Researcher: The target is a DUF3263 domain-containing protein from Actinomycetes: MTKLEPLNDREKKVLDLERRSFRYSGAKDRAIQDDLGMTPTGYYQLLTRLVDDERAIAADPMLINRIRQRRRTADRADRHPQSTTR

The starting minibinder is: SEEEERERRKRELRENLRELARNNPETMKRVFREFRREGGDRGENSAEILRRVLHRIRSDAVRTYRMLAERSGLSPEDALEELIRVLREEF

The two are predicted to dock like this:
């Protein structure tokens, strides 16, 4: 079995932040900037790549599944039988 | 007020979307090209047309857009309109 390359420090910190719970979305945005030194765009770009990265999936498949499920929930909210809601 | 908060969220989302477009110019140019080909510049149904284009184009940039839009707290329609504004500015 070929050993997977380790995630770099920034990739690990992004996954660590995704494991945390935040009471409100502003608290997460502050943590992204203060703890990681990233813009929201940079953070979510990296997160998007990580959820399809074999290294990240191998490291924490349950976390990756949760992140993927959050994306599916957002996609369903965008599709709508009632065109006037939201 | 709620309208002031909504306008603030729109400005913040636009800043993030400008960065997204700069970081992913080829994908975003394709999104805008497809949007125009489907008649998005007519002004009617522009958000619906863009929504269909985004669902068709599978990429990390489009997935990043969805996360930014969700985090913005704006309605899906408002977020799509902000992306349209940014695409017109950049391309």
């Amino acid at each position: 079995m070929t050993k997977l390359e380790p995630l770099n420090d920034r990739e690990k910190k992004v996954l660590d932040l995704e494991r945390r719970s935040f009471r409100y979305s502003g608290a997460k945005d502050r943590a992204i900037q203060d703890d990681l030194g990233m813009t929201p765009t940079g953070y979510y770009q990296l997160l998007t790549r990580l959820v399809d990265d074999e290294r990240a999936i191998a490291a924490d498949p349950m976390l990756i599944n949760r992140i993927r499920q959050r994306r599916r929930t957002a996609d369903r909210a965008d599709r709508h039988p009632q065109s006037t809601t939201r | 007020s709620e309208e002031e908060e909504r306008e603030r969220r729109k400005r913040e989302l636009r800043e993030n979307l400008r960065e997204l477009a700069r970081n992913n110019p080829e994908t975003m140019k394709r999104v805008f090209r497809e949007f125009r080909r489907e008649g998005g510049d007519r002004g009617e149904n522009s958000a619906e047309i863009l929504r269909r284009v985004l669902h068709r184009i599978r990429s990390d940039a489009v997935r990043t857009y969805r996360m930014l839009a969700e985090r913005s707290g704006l309605s899906p329609e408002d977020a799509l309109e902000e992306l349209i504004r940014v695409l017109r500015e950049e391309f």

Modeller: All structures and binding outcomes here are computed predictions, not measurements.

Researcher: The first round is E19L/S75T. Binder E19, in helix 1, hydrogen-bonds to target T39 and lies against T39 and T41; loop residue S75 has no stable contact. What happens?

Modeller: It ranks far worse, with no reliable bound pose, so the starting design remains the baseline. Leucine cannot form glutamate's side-chain hydrogen bond, a plausible cause.

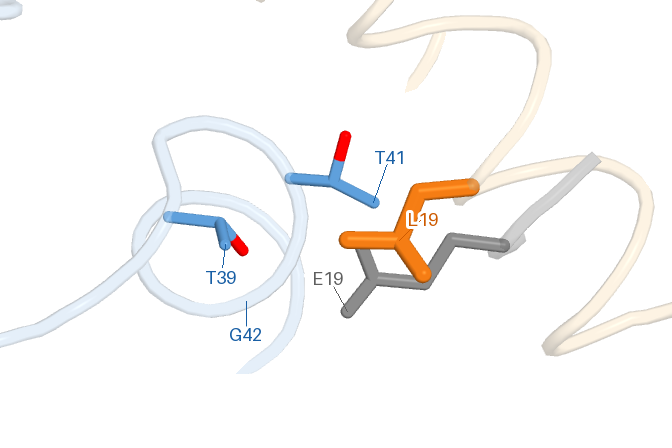
E19L is shown near target T39, T41 and G42, with the old side chain gray, the new orange and target residues blue. Throughout, dashed lines are the polar contacts of just the one model drawn; only those that persist from model to model count as bonds in the text.

Researcher: And E19K/M67F? Besides changing the partner of target T39, it alters helix 4, where M67 nestles against target Y44, L47 and R71.

Modeller: Predicted affinity falls sharply, and the binder's placement is uncertain. Either the reversed charge or the rigid ring could be responsible.

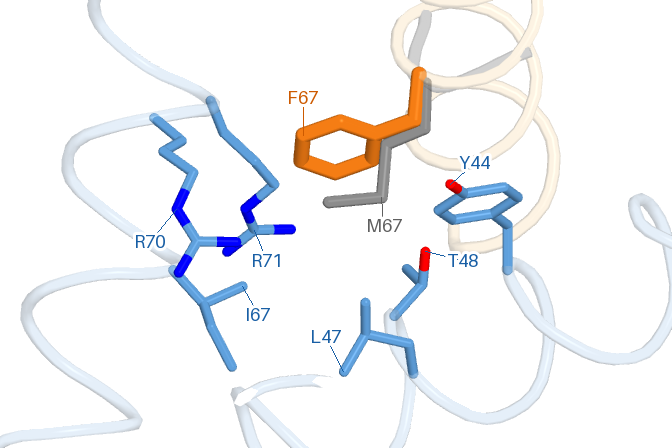
M67F is overlaid on the baseline pose near target Y44, L47 and R71.

Researcher: What about E19Y/D60W? Binder D60 touches target T48 and R49, close to the like-charged D52.

Modeller: The pair underperforms badly in silico, yielding no convincing complex. Any relief of repulsion may be outweighed by aromatic bulk or the loss of E19.

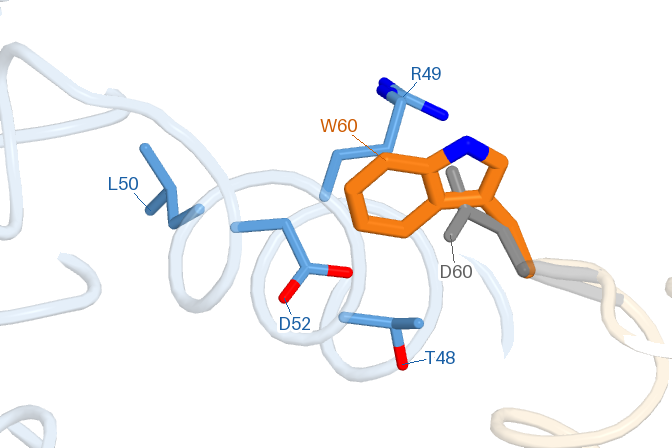
D60W is overlaid on the baseline pose near target T48, R49 and D52.

Researcher: Next is N16Y/L68R. Binder N16 touches target P40 and has a backbone hydrogen bond with T41; binder L68 rests on P40, T41 and Y44.

Modeller: This is predicted to be very damaging. No dependable pose emerges; perhaps that partly nonpolar patch rejects a charge, or tyrosine crowds it.

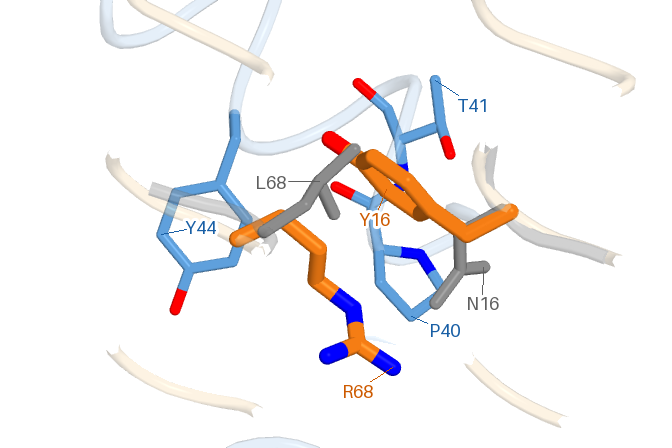
N16Y/L68R is overlaid on the baseline pose near target P40, T41 and Y44.

Researcher: How does N16I/L68Q fare on that same patch?

Modeller: It ranks far worse, again without a trustworthy pose. Both rounds make leucine polar, suggesting its hydrophobic packing matters, although position 16 also changes each time.

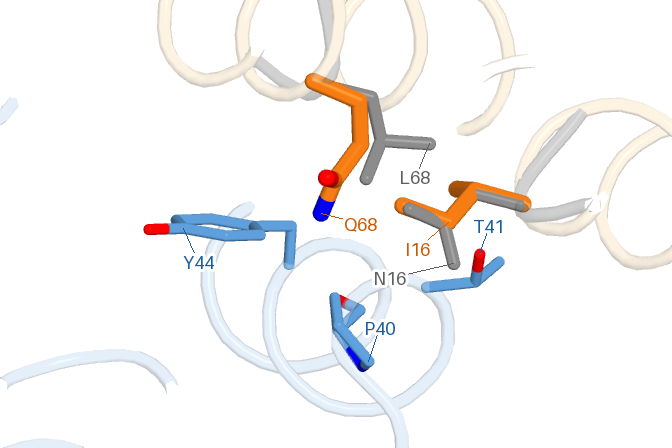
N16I/L68Q is overlaid on the baseline pose near target P40, T41 and Y44.

Researcher: And E19D/L20I? Binder L20, beside E19, lies against target T41 and Q45.

Modeller: Predicted affinity falls steeply, leaving the docking unresolved. Aspartate keeps the charge but shortens the reach, and isoleucine branches nearer the backbone, so precise shape may matter.

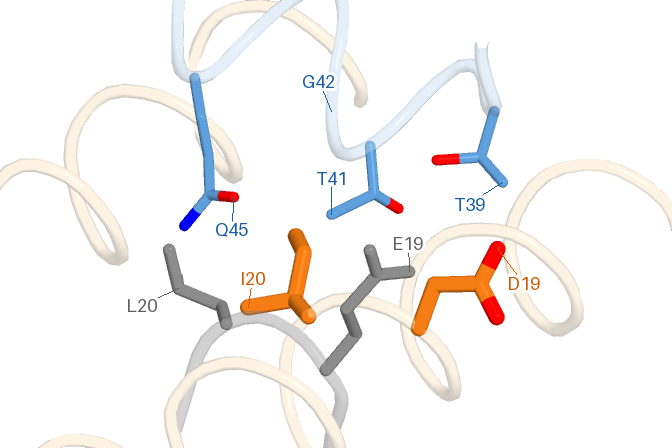
E19D/L20I is shown with target T39, T41 and Q45.

Researcher: What of L20I/T64A? Binder T64 contacts target Y44 and Q45 and hydrogen-bonds to T48.

Modeller: It underperforms heavily in silico and cannot be placed reliably. Alanine lacks threonine's hydroxyl, a possible cost, but L20I could explain both this round and the previous one.

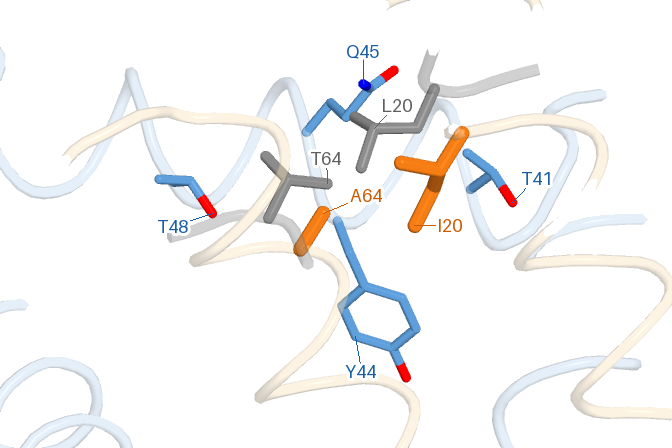
L20I/T64A is shown with target T41, Y44, Q45 and T48.

Researcher: Then comes N16S/R63K. Binder N16 sits by target P40, while R63 touches target T48 and forms a salt bridge with D52, near the target's positive R71.

Modeller: It ranks better and becomes the baseline. S16 keeps the backbone bond but leaves P40, and K63 retains arginine's contacts. These contacts do not explain the gain.

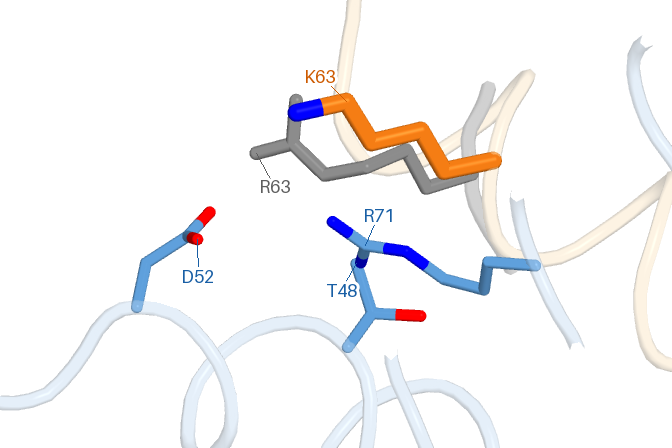
R63K is shown with target T48, D52 and R71.

Researcher: From there, L20F/R66M? Binder L20 meets target T41 and Q45, and R66 makes a salt bridge with target D75.

Modeller: Predicted affinity falls a long way. F20 only grazes its partners, M66 has no lasting contact, and binder L68 loses T41. A new bridge from binder E70 to target R70 apparently cannot compensate.

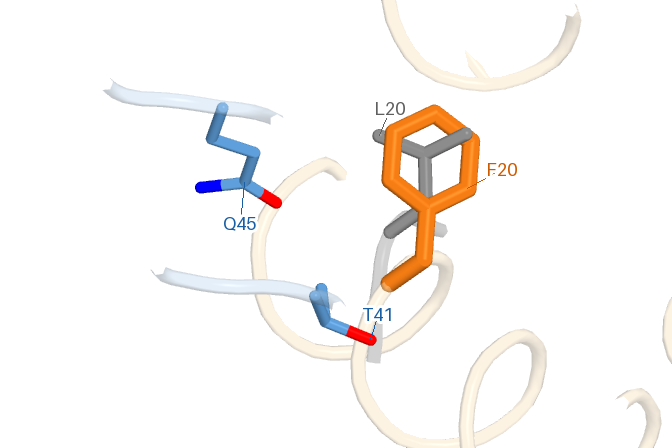
L20F is shown with target T41 and Q45.

Researcher: What about K63H/R71L? Binder K63 pairs with target D52; binder R71 pairs with target D29 and touches P40 and Y44.

Modeller: The variant ranks far worse, with no credible pose. Giving up the positive partners of those acids is a likely reason.

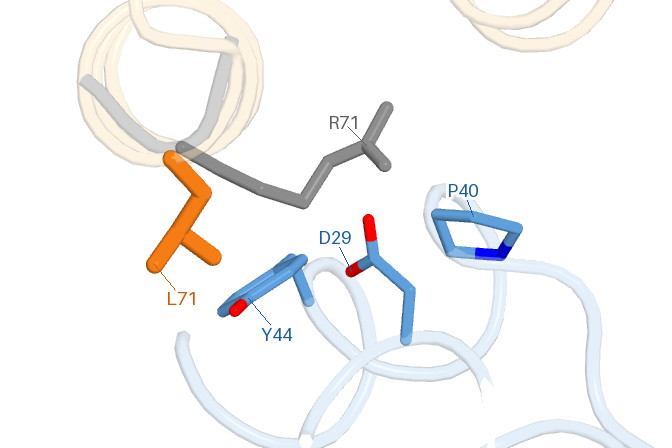
Binder R71L is overlaid on the baseline pose near target D29, P40 and Y44.

Researcher: And S16N/N23D? Binder S16 has the backbone bond with target T41; N23 touches and hydrogen-bonds to target Q45.

Modeller: It is predicted to be tolerated, ranking about level, so the baseline stays. N16 regains target P40, and D23 still bonds to Q45, presumably because aspartate also accepts hydrogen bonds.

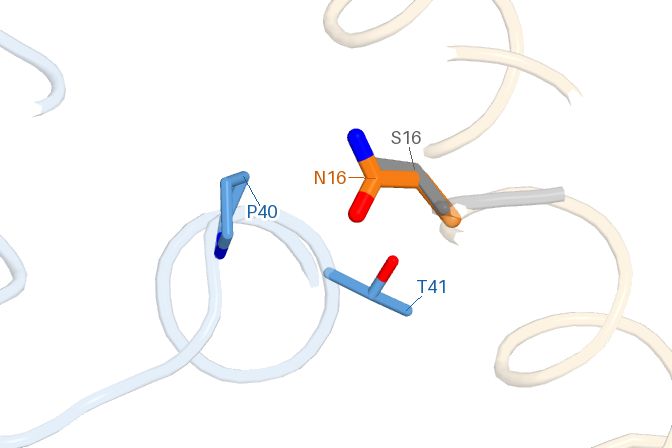
S16N is shown with target P40 and T41.

Researcher: How about L20R/N24Q? Binder L20 leans on target Q45, to which loop residue N24 hydrogen-bonds.

Modeller: It underperforms severely in silico, and its pose is uncertain. Longer polar side chains may fit poorly around Q45.

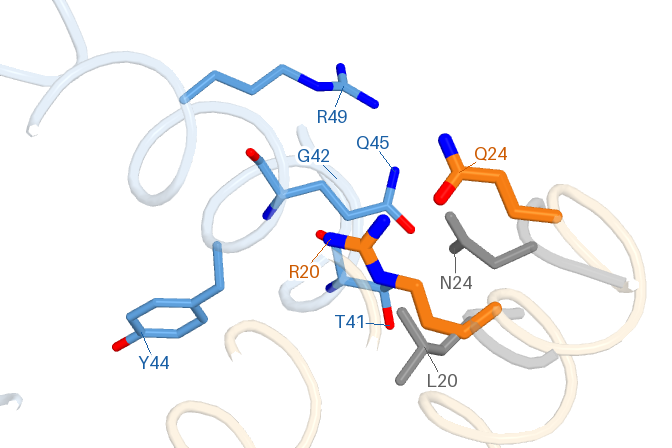
L20R/N24Q is overlaid on the baseline pose near target T41 and Q45.

Researcher: Next, H55R/R66Y. Binder H55, in helix 3, has no consistent contact, whereas R66 pairs with target D75.

Modeller: Predicted affinity is about unchanged, and neither mutation is kept. Y66 merely brushes the target and binder L68 loses target T41, but R55 takes over the D75 bridge, despite target R79 nearby. Binder R51 also pairs with target D78, so gains may offset losses.

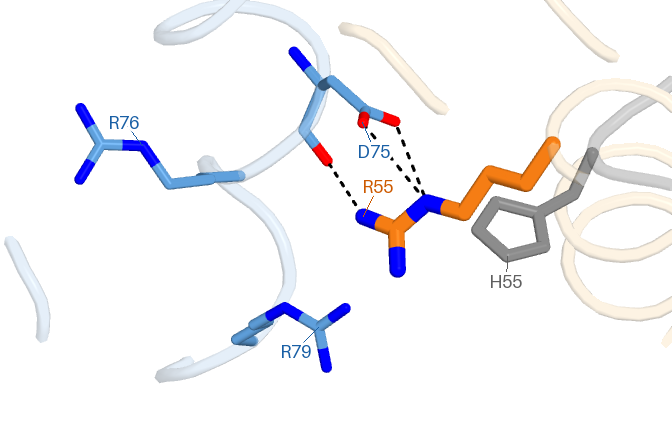
H55R is shown with target D75, R76 and R79.

Researcher: And R51Q/L68I? In this baseline, binder R51 has no firm contact, and L68 covers target P40 and T41.

Modeller: That ranks worse. Q51 touches target D78, while I68 keeps T41 and trades P40 for Y44. Altered packing or the lost charge could be the cause.

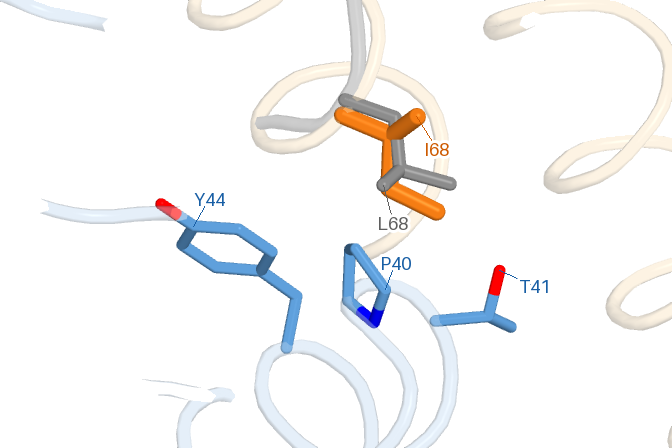
L68I is shown with target P40, T41 and Y44.

Researcher: What does K63G/E70H do? Binder K63 engages target T48 and D52, and E70 touches target A74.

Modeller: It is predicted to be damaging. H70 still meets A74, but G63 loses the bridge and hardly reaches T48, and binder T64 loses its hydrogen bond. Glycine may also loosen helix 4.

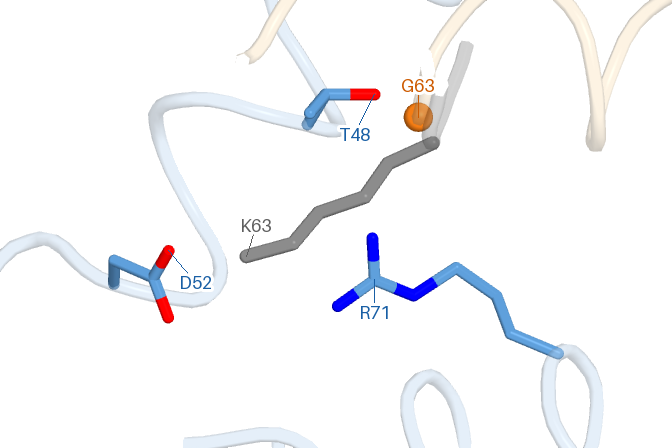
K63G is shown with target T48, D52 and R71.

Researcher: And E19K/L20K, replacing the residues facing target T39, T41 and Q45?

Modeller: Predicted affinity falls drastically, with no clear pose. Lysines probably reproduce neither glutamate's hydrogen bonding nor leucine's snug fit.

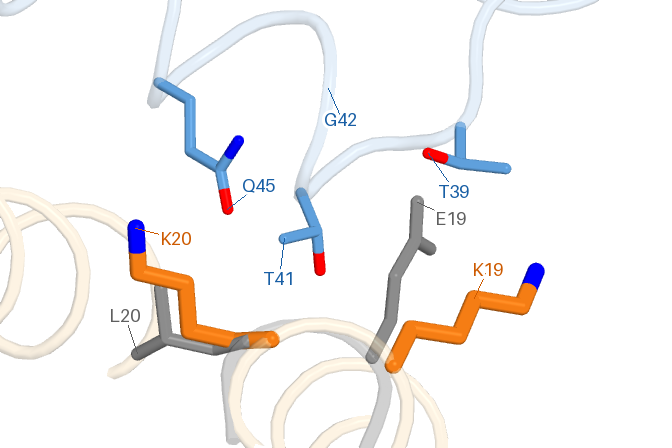
E19K/L20K is overlaid on the baseline pose near target T39, T41 and Q45.

Researcher: What about N23D/R71H? Binder N23 bonds to target Q45; binder R71 bridges to target D29 and contacts P40 and Y44.

Modeller: It outperforms the baseline in silico and replaces it. D23 keeps the Q45 bond. H71 gives up the salt bridge but settles against target S25, K28, D29 and Y44, hydrogen-bonding to D29 and Y44. A compact polar ring may suit these mixed charges, though neither mutation is tested alone.

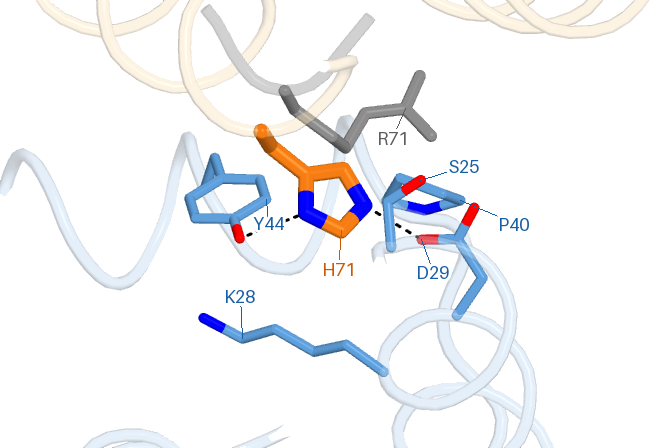
Binder R71H is shown with target S25, K28, D29 and Y44.

Researcher: And S16R/L20Q? Binder S16 and L20 both meet target T41, and L20 also touches Q45.

Modeller: It ranks far worse. R16 bridges to target D29 and Q20 hydrogen-bonds to Q45, but leucine's packing disappears, binder E19 shifts its bond from target T39 to T41, and binder N24 loses Q45. The new polar contacts seem a poor exchange.

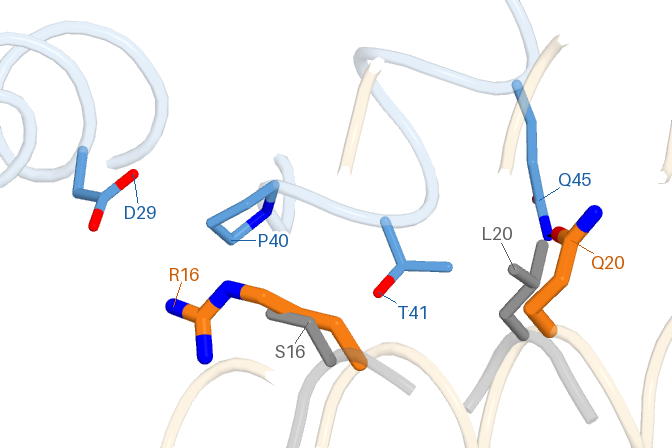
S16R/L20Q is shown with target D29, P40, T41 and Q45.

Researcher: Which design is best overall?

Modeller: The one carrying N16S/N23D/R63K/R71H, which ranks far better than the start and has a confidently predicted interface: SEEEERERRKRELRESLRELARDNPETMKRVFREFRREGGDRGENSAEILRRVLHRIRSDAVKTYRMLAEHSGLSPEDALEELIRVLREEF

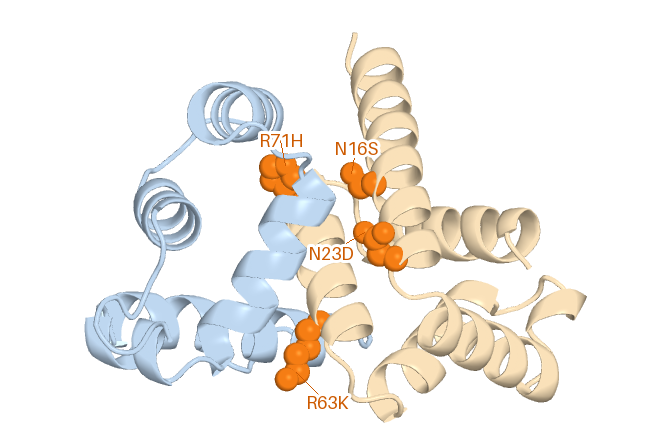
The final complex shows the target in pale blue, the binder in pale orange and side chains changed from the start as orange spheres.

Researcher: What does this target want from a binder?

Modeller: The predictions favor a close fit to the target stretch from T39 to D52, mainly through binder helices 1 and 4. They favor glutamate at 19 for target T39, leucines at 20 and 68 around T41, and short polar residues at 23 and 24 for Q45. Serine or asparagine serves at 16.

Along helix 4, the favored design has lysine at 63 for target D52, threonine at 64 for T48, flexible methionine at 67 against Y44 and L47, and histidine at 71 for D29 and Y44. An arginine at 66 or 55 can pair with target D75.

Because the mutations come in pairs, individual blame is uncertain. Still, the predictions argue against replacing binder E19 or L20, even conservatively, making L68 polar, putting large aromatics at 16, 60 or 67, or removing salt bridges without supplying other contacts.